Mutating a nanobody against a DinB family protein

The target is a DinB family protein from Stappiaceae, or possibly one domain of it: MNSYFYLMALNNAYANEKLLGAVCELSDEEFSAPRSGFFPSLKATLNHVLFVDRYYLDALYEEGVGKKVYDAEEISNPGELKSKQAKEDARLVAFCRDLTDKATLRQVATDRGDKGAIEERVDALLLHLFQHQVHHRGQAHAMLSSTRVKPPQLDEFFLEFERDPVAEKHLKTAGMTGWQPK

The starting binder is a nanobody (VHH): DVQLVESGGGLVQPGGSLRLSCAASGRVDSYATYGWFRQAPGKAREFVVAINWNGVTRDAVSLEGRFTISRDNAKNTVYLQINSLRPEDTAVYYCASNELGSLLSIIRGKPDLYWGQGTLVTVSS

Predicted starting complex, target first:
Amino acid sequence: MNSYFYLMALNNAYANEKLLGAVCELSDEEFSAPRSGFFPSLKATLNHVLFVDRYYLDALYEEGVGKKVYDAEEISNPGELKSKQAKEDARLVAFCRDLTDKATLRQVATDRGDKGAIEERVDALLLHLFQHQVHHRGQAHAMLSSTRVKPPQLDEFFLEFERDPVAEKHLKTAGMTGWQPK
Amino acid sequence: DVQLVESGGGLVQPGGSLRLSCAASGRVDSYATYGWFRQAPGKAREFVVAINWNGVTRDAVSLEGRFTISRDNAKNTVYLQINSLRPEDTAVYYCASNELGSLLSIIRGKPDLYWGQGTLVTVSS
């Protein structure tokens, strides 16, 4: 078992639960409203996160959908987005749960459009996906500051000192109650 | 260092069914991807069907779903179920595997695959 990828997947589920819980206090109008940022709205930012997750999880599981994951319509309701994101977060946790160090060296194909199917290592894809999540989640967190909803604290997962109760829930569900680094 | 041994070939009538087996031995990896290929007389070896560690399968579209792959990790064995056999299915059937590659690497027939010796299937009245 590769415990660091598993912990990163649990952290990702924690952070999305916290952030999207706050985002769900917004109306559909507030969710879609134009705001300053790399993407034009919370809706655009968080849909991008969801669809990129679907794209990379498809590749990791070798399900063969490829770029067709992007054919689905954007989600306009924050509650529905939160539910869909939680499903993908659970798939990522499941993928990482039994992942061995040897299995991280496997290659899978990603659909790169005009560049064709490209073989890429599982560990590189996971690192890229976690970085992508943190990057855009930060953009959405900052954008939330322009709304009536206060951005939640997302930091308190890995350290035992002042660990968030939601983080403890994710760790407990994974059988890792009170987890600390070795 | 994986050895693959196919079995179950033989003479069958058109419309019949046949189940081939591929026993893997040596340094077998539970994450390995397996595939079946075939080579008809005078033709190039062609991809039939593949299966990954998670049970996801891919088949050649031209075979119309008549070929189904399965795996039994406890026995290190991969199976090919062939239904509605036709005379054009007459071929030597080969099992292939890769240790760290993808379904795509099997489908493309990359040079570093492990191959079995093959088993002959003849479909004739």
């Amino acid at each position: 078992m590769n415990s660091y990828f598993y912990l990163m997947a649990l952290n990702n589920a924690y952070a999305n639960e916290k952030l999207l819980g706050a985002v769900c206090e917004l109306s559909d109008e507030e969710f879609s409203a134009p705001r300053s940022g790399f993407f034009p709205s919370l809706k655009a930012t968080l849909n991008h996160v969801l669809f990129v997750d679907r794209y990379y999880l498809d590749a990791l599981y070798e399900e063969g959908v490829g770029k067709k994951v992007y054919d689905a319509e954007e989600i306009s309701n924050p509650g529905e987005l939160k539910s869909k994101q939680a499903k993908e977060d659970a798939r990522l946790v499941a993928f990482c749960r039994d992942l061995t160090d040897k299995a991280t060296l496997r290659q899978v194909a990603t659909d790169r459009g005009d560049k064709g199917a490209i073989e890429e290592r599982v560990d590189a894809l996971l690192l890229h996906l976690f970085q992508h999540q943190v990057h855009h989640r930060g953009q959405a967190h900052a954008m939330l500051s322009s709304t009536r909803v206060k951005p939640p604290q997302l930091d308190e997962f890995f350290l035992e000192f002042e660990r968030d109760p939601v983080a403890e829930k994710h760790l407990k569900t994974a059988g890792m109650t009170g987890w600390q680094p070795k | 260092d994986v050895q693959l041994v196919e079995s179950g070939g033989g003479l069958v009538q058109p419309g019949g069914s046949l189940r081939l087996s591929c026993a893997a031995s040596g340094r077998v990896d539970s994450y390995a991807t397996y595939g079946w290929f075939r080579q008809a007389p005078g033709k190039a070896r062609e991809f039939v069907v593949a299966i990954n560690w998670n049970g996801v399968t891919r088949d050649a579209v031209s075979l119309e779903g008549r070929f189904t792959i399965s795996r039994d990790n406890a026995k290190n064995t991969v199976y090919l179920q062939i239904n509605s056999l036709r005379p054009e299915d007459t071929a030597v059937y080969y099992c292939a595997s890769n240790e760290l590659g993808s379904l795509l690497s099997i489908i493309r027939g990359k040079p570093d695959l492990y191959w079995g010796q093959g088993t002959l299937v003849t479909v004739s009245s």

The site takes in the target's helical residues Y61, F95 and A103, a loop carrying the acidic E62 and E63, and R106, which leads into the strand residues Q107 to A109, with E119 nearby. Numbering is sequential along each chain and follows no antibody scheme. Every structure and outcome here is computed, and none is measured. Each variant is built on the best design so far, the incumbent, and compared with it.

What happens when the binder takes Y31F and L100P together? Y31, in CDR1, hydrogen-bonds to the backbone of target D98 and rests against A103 and R106. L100, in CDR3, lies against target K102, L105 and R106 and pairs backbone to backbone with Q107. Predicted binding is greatly reduced, and the binder can no longer be placed reliably. Phenylalanine lacks tyrosine's hydroxyl, and proline lacks a backbone NH and restricts the chain, so either mutation could be responsible.

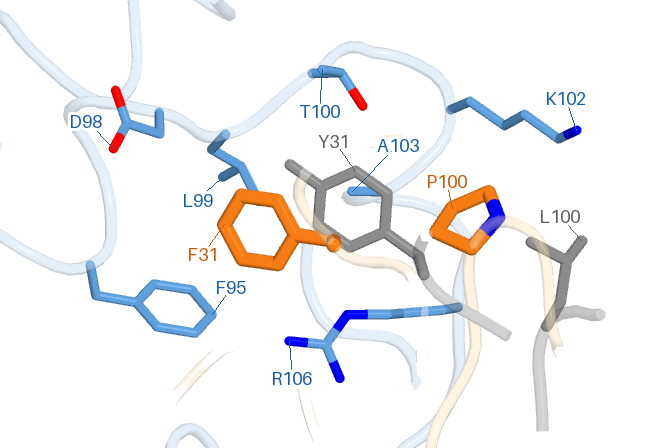
The Y31F and L100P mutations are shown with target residues including D98, K102, A103 and R106, with old side chains in gray, new ones in orange and the target in blue. The close-ups each come from a single predicted structure, whose polar contacts are dashed; the description keeps to bonds found in a majority of the models.

How does a charge reversal in CDR3, E99K, fare? The binder's E99 forms a salt bridge with target K102. The variant is predicted to bind worse and is set aside. No dependable model of the complex emerges, but as long as this position faces K102, a lysine probably turns attraction into repulsion.

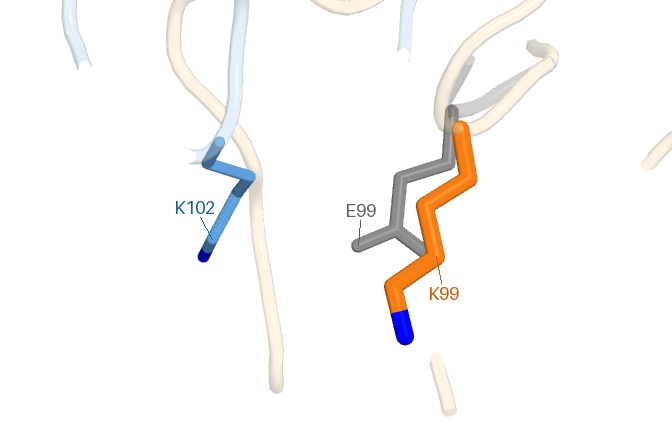
The E99K mutation is shown with target K102.

What does L113A do? This CDR3 leucine has no lasting contact with the target. Predicted binding is essentially unchanged, and the starting design stays. Alanine makes no lasting contact either, which suggests that the interface has little use for this side chain.

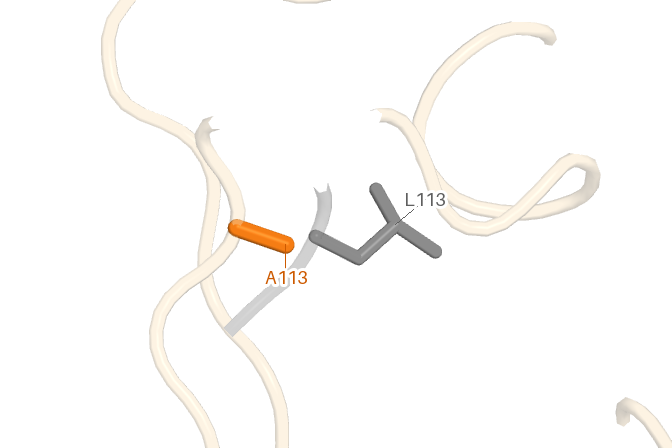
The L113A mutation is shown, with no target residue close enough to draw.

What if R58Y puts an aromatic ring into CDR2? The binder's R58 hydrogen-bonds to the backbone of target E62 and E63. The mutation is predicted to destabilize the complex severely. With no trustworthy pose to inspect, the likely explanation is that tyrosine cannot reproduce arginine's flexible reach, hydrogen bonding and positive charge beside an acidic loop.

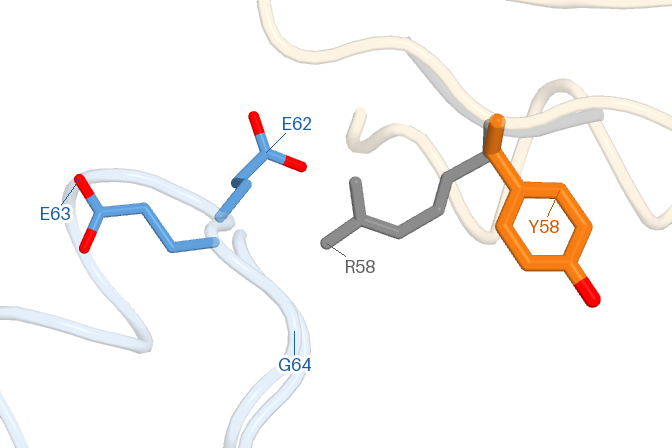
The R58Y mutation is shown with target E62, E63 and G64.

How does the complex respond to S105N? In CDR3, S105 hydrogen-bonds through its backbone to target E119. Predicted binding stays about level, and the mutation is not kept. The asparagine only grazes E119, so the original bond seems to contribute little.

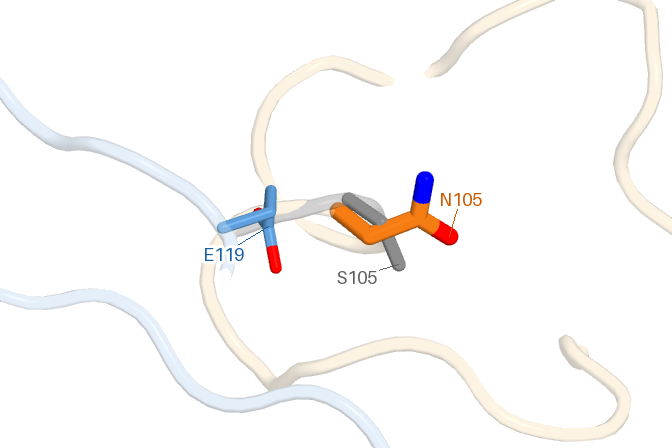
The S105N mutation is shown with target E119.

What comes of R27E, a charge reversal in CDR1? The binder's R27 just brushes target K102. Predicted binding shows no real change, and the incumbent stands. Glutamate might be expected to pair with that lysine, but it forms no persistent contact, presumably because it lies at the fringe of the site.

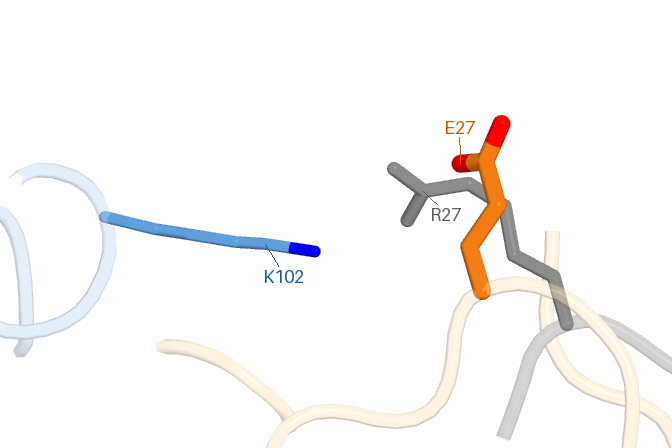
The R27E mutation is shown with target K102.

And what of R27M together with V56R? Like R27 beside target K102, the CDR2 residue V56 makes only glancing contact, in its case with target Y61 and E62. Predicted binding is reduced, and the binder's placement becomes uncertain. Since position 27 tolerates glutamate, suspicion falls on fitting a long arginine at 56, although this pair of mutations cannot settle the matter.

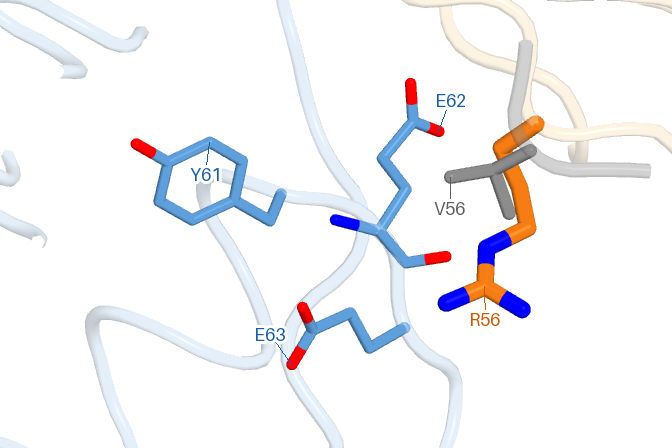
The V56R mutation is shown with target Y61, E62 and E63.

Where do A32G and N54L lead? A32, in CDR1, has no regular partner on the target, while N54, in CDR2, rests against target Y61. The pair is predicted to stabilize the complex, and this variant becomes the incumbent. L54 lies against both Y61 and F95 of the target, and G32 lightly touches R106. Elsewhere, the backbone of binder E99 gains a hydrogen bond to R106, while binder Y31 loses its contacts with D98 and A103. Leucine plausibly suits the aromatic patch better than a polar amide does, though this variant alone cannot apportion the credit.

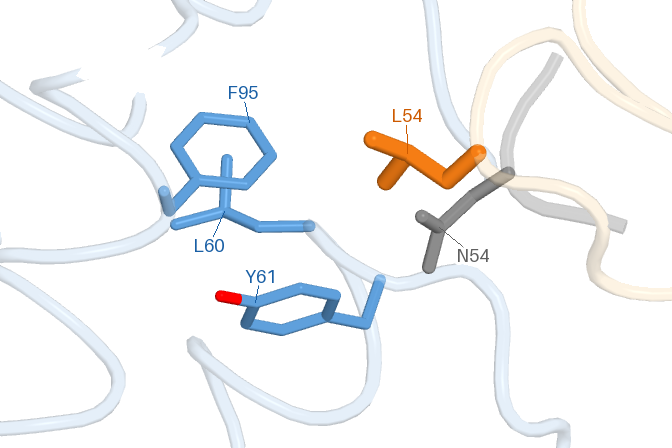
The N54L mutation is shown with target L60, Y61 and F95.

What follows when T33K places a long, charged side chain in CDR1? In the incumbent, T33 hydrogen-bonds to target R106. Predicted binding is improved, and the mutation is carried forward. K33 lies along target E62, forms a salt bridge with it and hydrogen-bonds to the backbone of Q107. Linking the acidic loop to the strand appears to outweigh several losses: binder D29 gives up its salt bridge with K102, L100 its contact with K102, and E99 its backbone bond to R106.

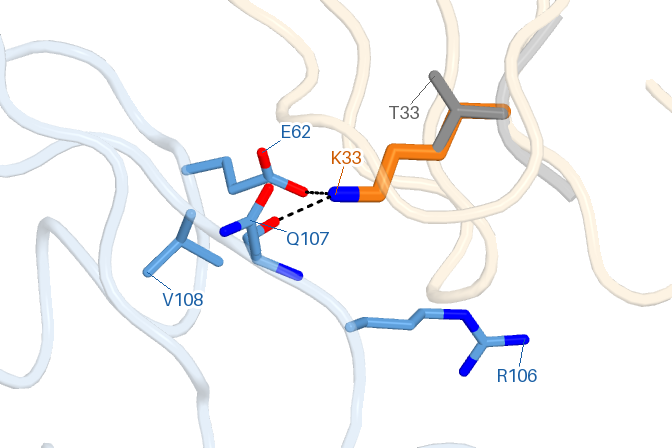
The T33K mutation is shown with target E62, R106, Q107 and V108.

What does E99K do on this background? The binder's E99 now has no consistent contact with the target. The variant is predicted to bind better and takes over as incumbent. K99 hydrogen-bonds through its backbone to target R106, and binder D29 gains a salt bridge with that arginine. Binder Y31 bonds to T100 and settles against A103, while it and W53 stop leaning on R106. The mutation that reduced predicted binding earlier probably fares differently because there is no longer a salt bridge with K102 to sacrifice. As the new bond uses the backbone, the lysine side chain's contribution may be indirect.

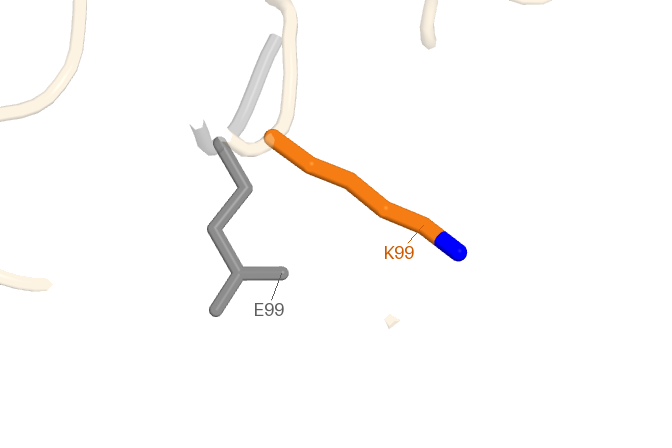
The E99K mutation is shown, with no target residue near enough to appear.

How do Y31D and L104V fare together? Binder Y31 hydrogen-bonds to target T100, lies against T100 and A103, and bonds through its backbone to R106. L104, in CDR3, touches target A109. Predicted binding is reduced, so both mutations are dropped. D31 forms a salt bridge with R106, V104 still touches A109, and binder W53 shifts from L99 and A103 onto R106. A new charge pair seems not to repay the loss of aromatic packing, although the smaller valine may share the blame.

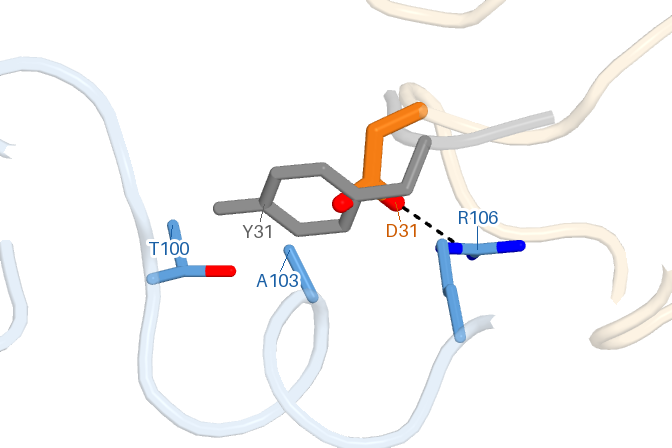
The Y31D mutation is shown with target T100, A103 and R106.

What is the effect of pairing V28T in CDR1 with L113A in CDR3? Neither original residue holds a contact with the target. Predicted binding is about the same, and the incumbent remains. Binder Y31 picks up packing against R106, but neither new side chain engages the target, which probably explains the indifference.

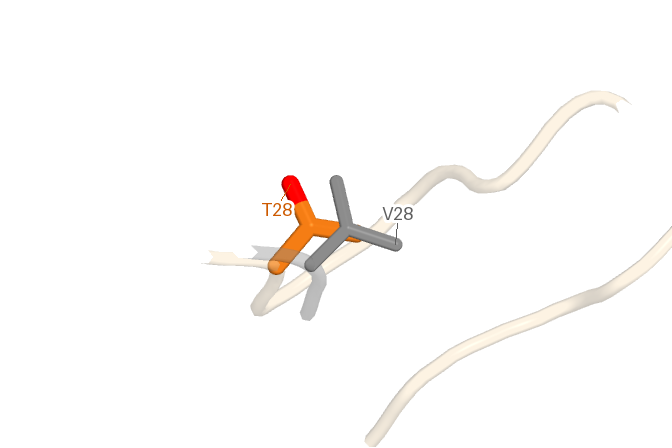
The V28T mutation is shown, with no target residue within drawing distance.

How does CDR2 take N52H? The binder's N52 hydrogen-bonds to target E62 and to the backbone of Y61. This variant is predicted to bind far worse. Histidine keeps a bond to E62 and presses against it, and binder Y31 gains packing against R106, but the bond to the Y61 backbone disappears. The compact amide apparently satisfies a geometry that the larger ring cannot.

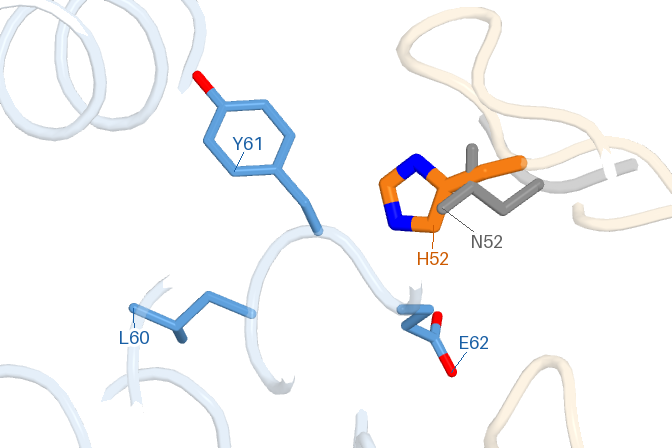
The N52H mutation is shown with target L60, Y61 and E62.

What if G32A restores the original alanine, in company with L113A? Binder G32 only skims target R106, and L113 has no stable contact. Predicted binding is effectively unchanged, so the incumbent is retained. Neither alanine holds on to the target, and binder Y31 loses its backbone bond to R106. Glycine thus looks dispensable here, which points to N54L as the likelier source of their earlier joint gain.

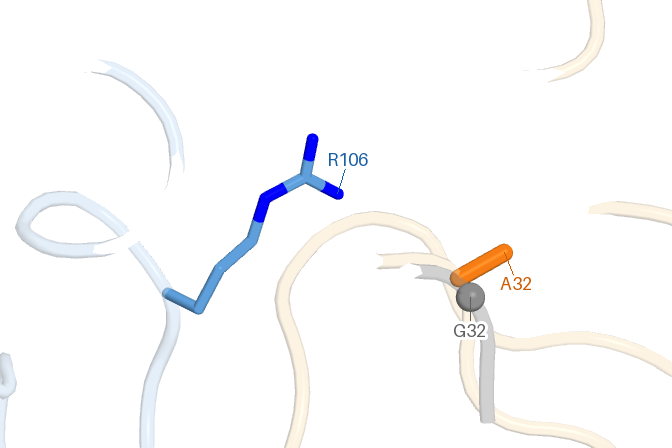
The G32A mutation is shown with target R106.

What does L113A do by itself in the present incumbent? The leucine still lacks a regular target partner. The variant is predicted to bind about equally well and is not adopted. Alanine also stays out of the interface. Binder W53 trades L99 for R106, and Y31 loses its bond to T100 and its packing against A103. Contacts at position 113 do not explain these shifts, which may reflect variation between similar models.

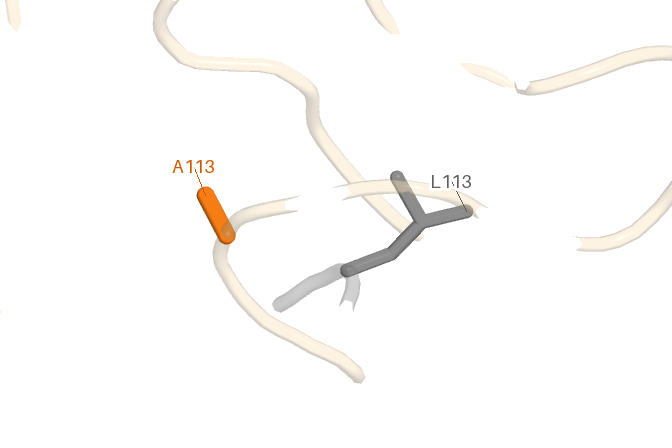
The L113A mutation is shown with the old binder laid onto the new pose and no target residue close enough to draw.

The best design overall carries A32G, T33K, N54L and E99K. It is predicted to bind far better than the start, with moderate confidence in the modelled interface.

Its sequence is: DVQLVESGGGLVQPGGSLRLSCAASGRVDSYGKYGWFRQAPGKAREFVVAINWLGVTRDAVSLEGRFTISRDNAKNTVYLQINSLRPEDTAVYYCASNKLGSLLSIIRGKPDLYWGQGTLVTVSS

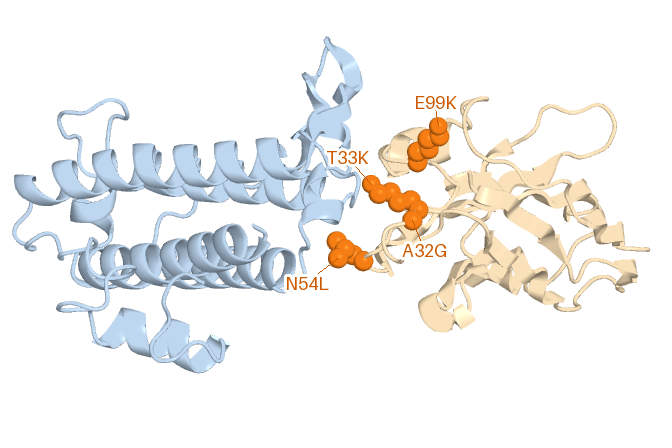
The whole final complex is shown with the target in pale blue, the binder in pale orange and the side chains that differ from the start as orange spheres.

What, then, does this target want from a binder? Around its acidic E62 and E63 loop, the predictions favor positive charge and well-placed hydrogen bond donors: lysine at binder position 33, asparagine at 52 and arginine at 58. Beside that loop they favor hydrophobic and aromatic side chains, with leucine at 54 against target Y61 and F95, tryptophan at 53 against L99 and A103, and tyrosine at 31 against T100 and A103. Target R106 is met by binder D29 and by the backbone at 99, where lysine is favored only in the background that has already lost the glutamate's salt bridge to K102.

In the modelled CDR3, L100 pairs with the backbone of target Q107, S102 bonds to E119, and L103 and L104 cover E62 and A109. The predictions argue against histidine at 52 and tyrosine at 58. They also cast doubt on proline at 100, arginine at 56 and replacing Y31, although each of these appears only alongside another mutation. The changes tried at 28, 105 and 113, like glutamate at 27, offer no predicted gain.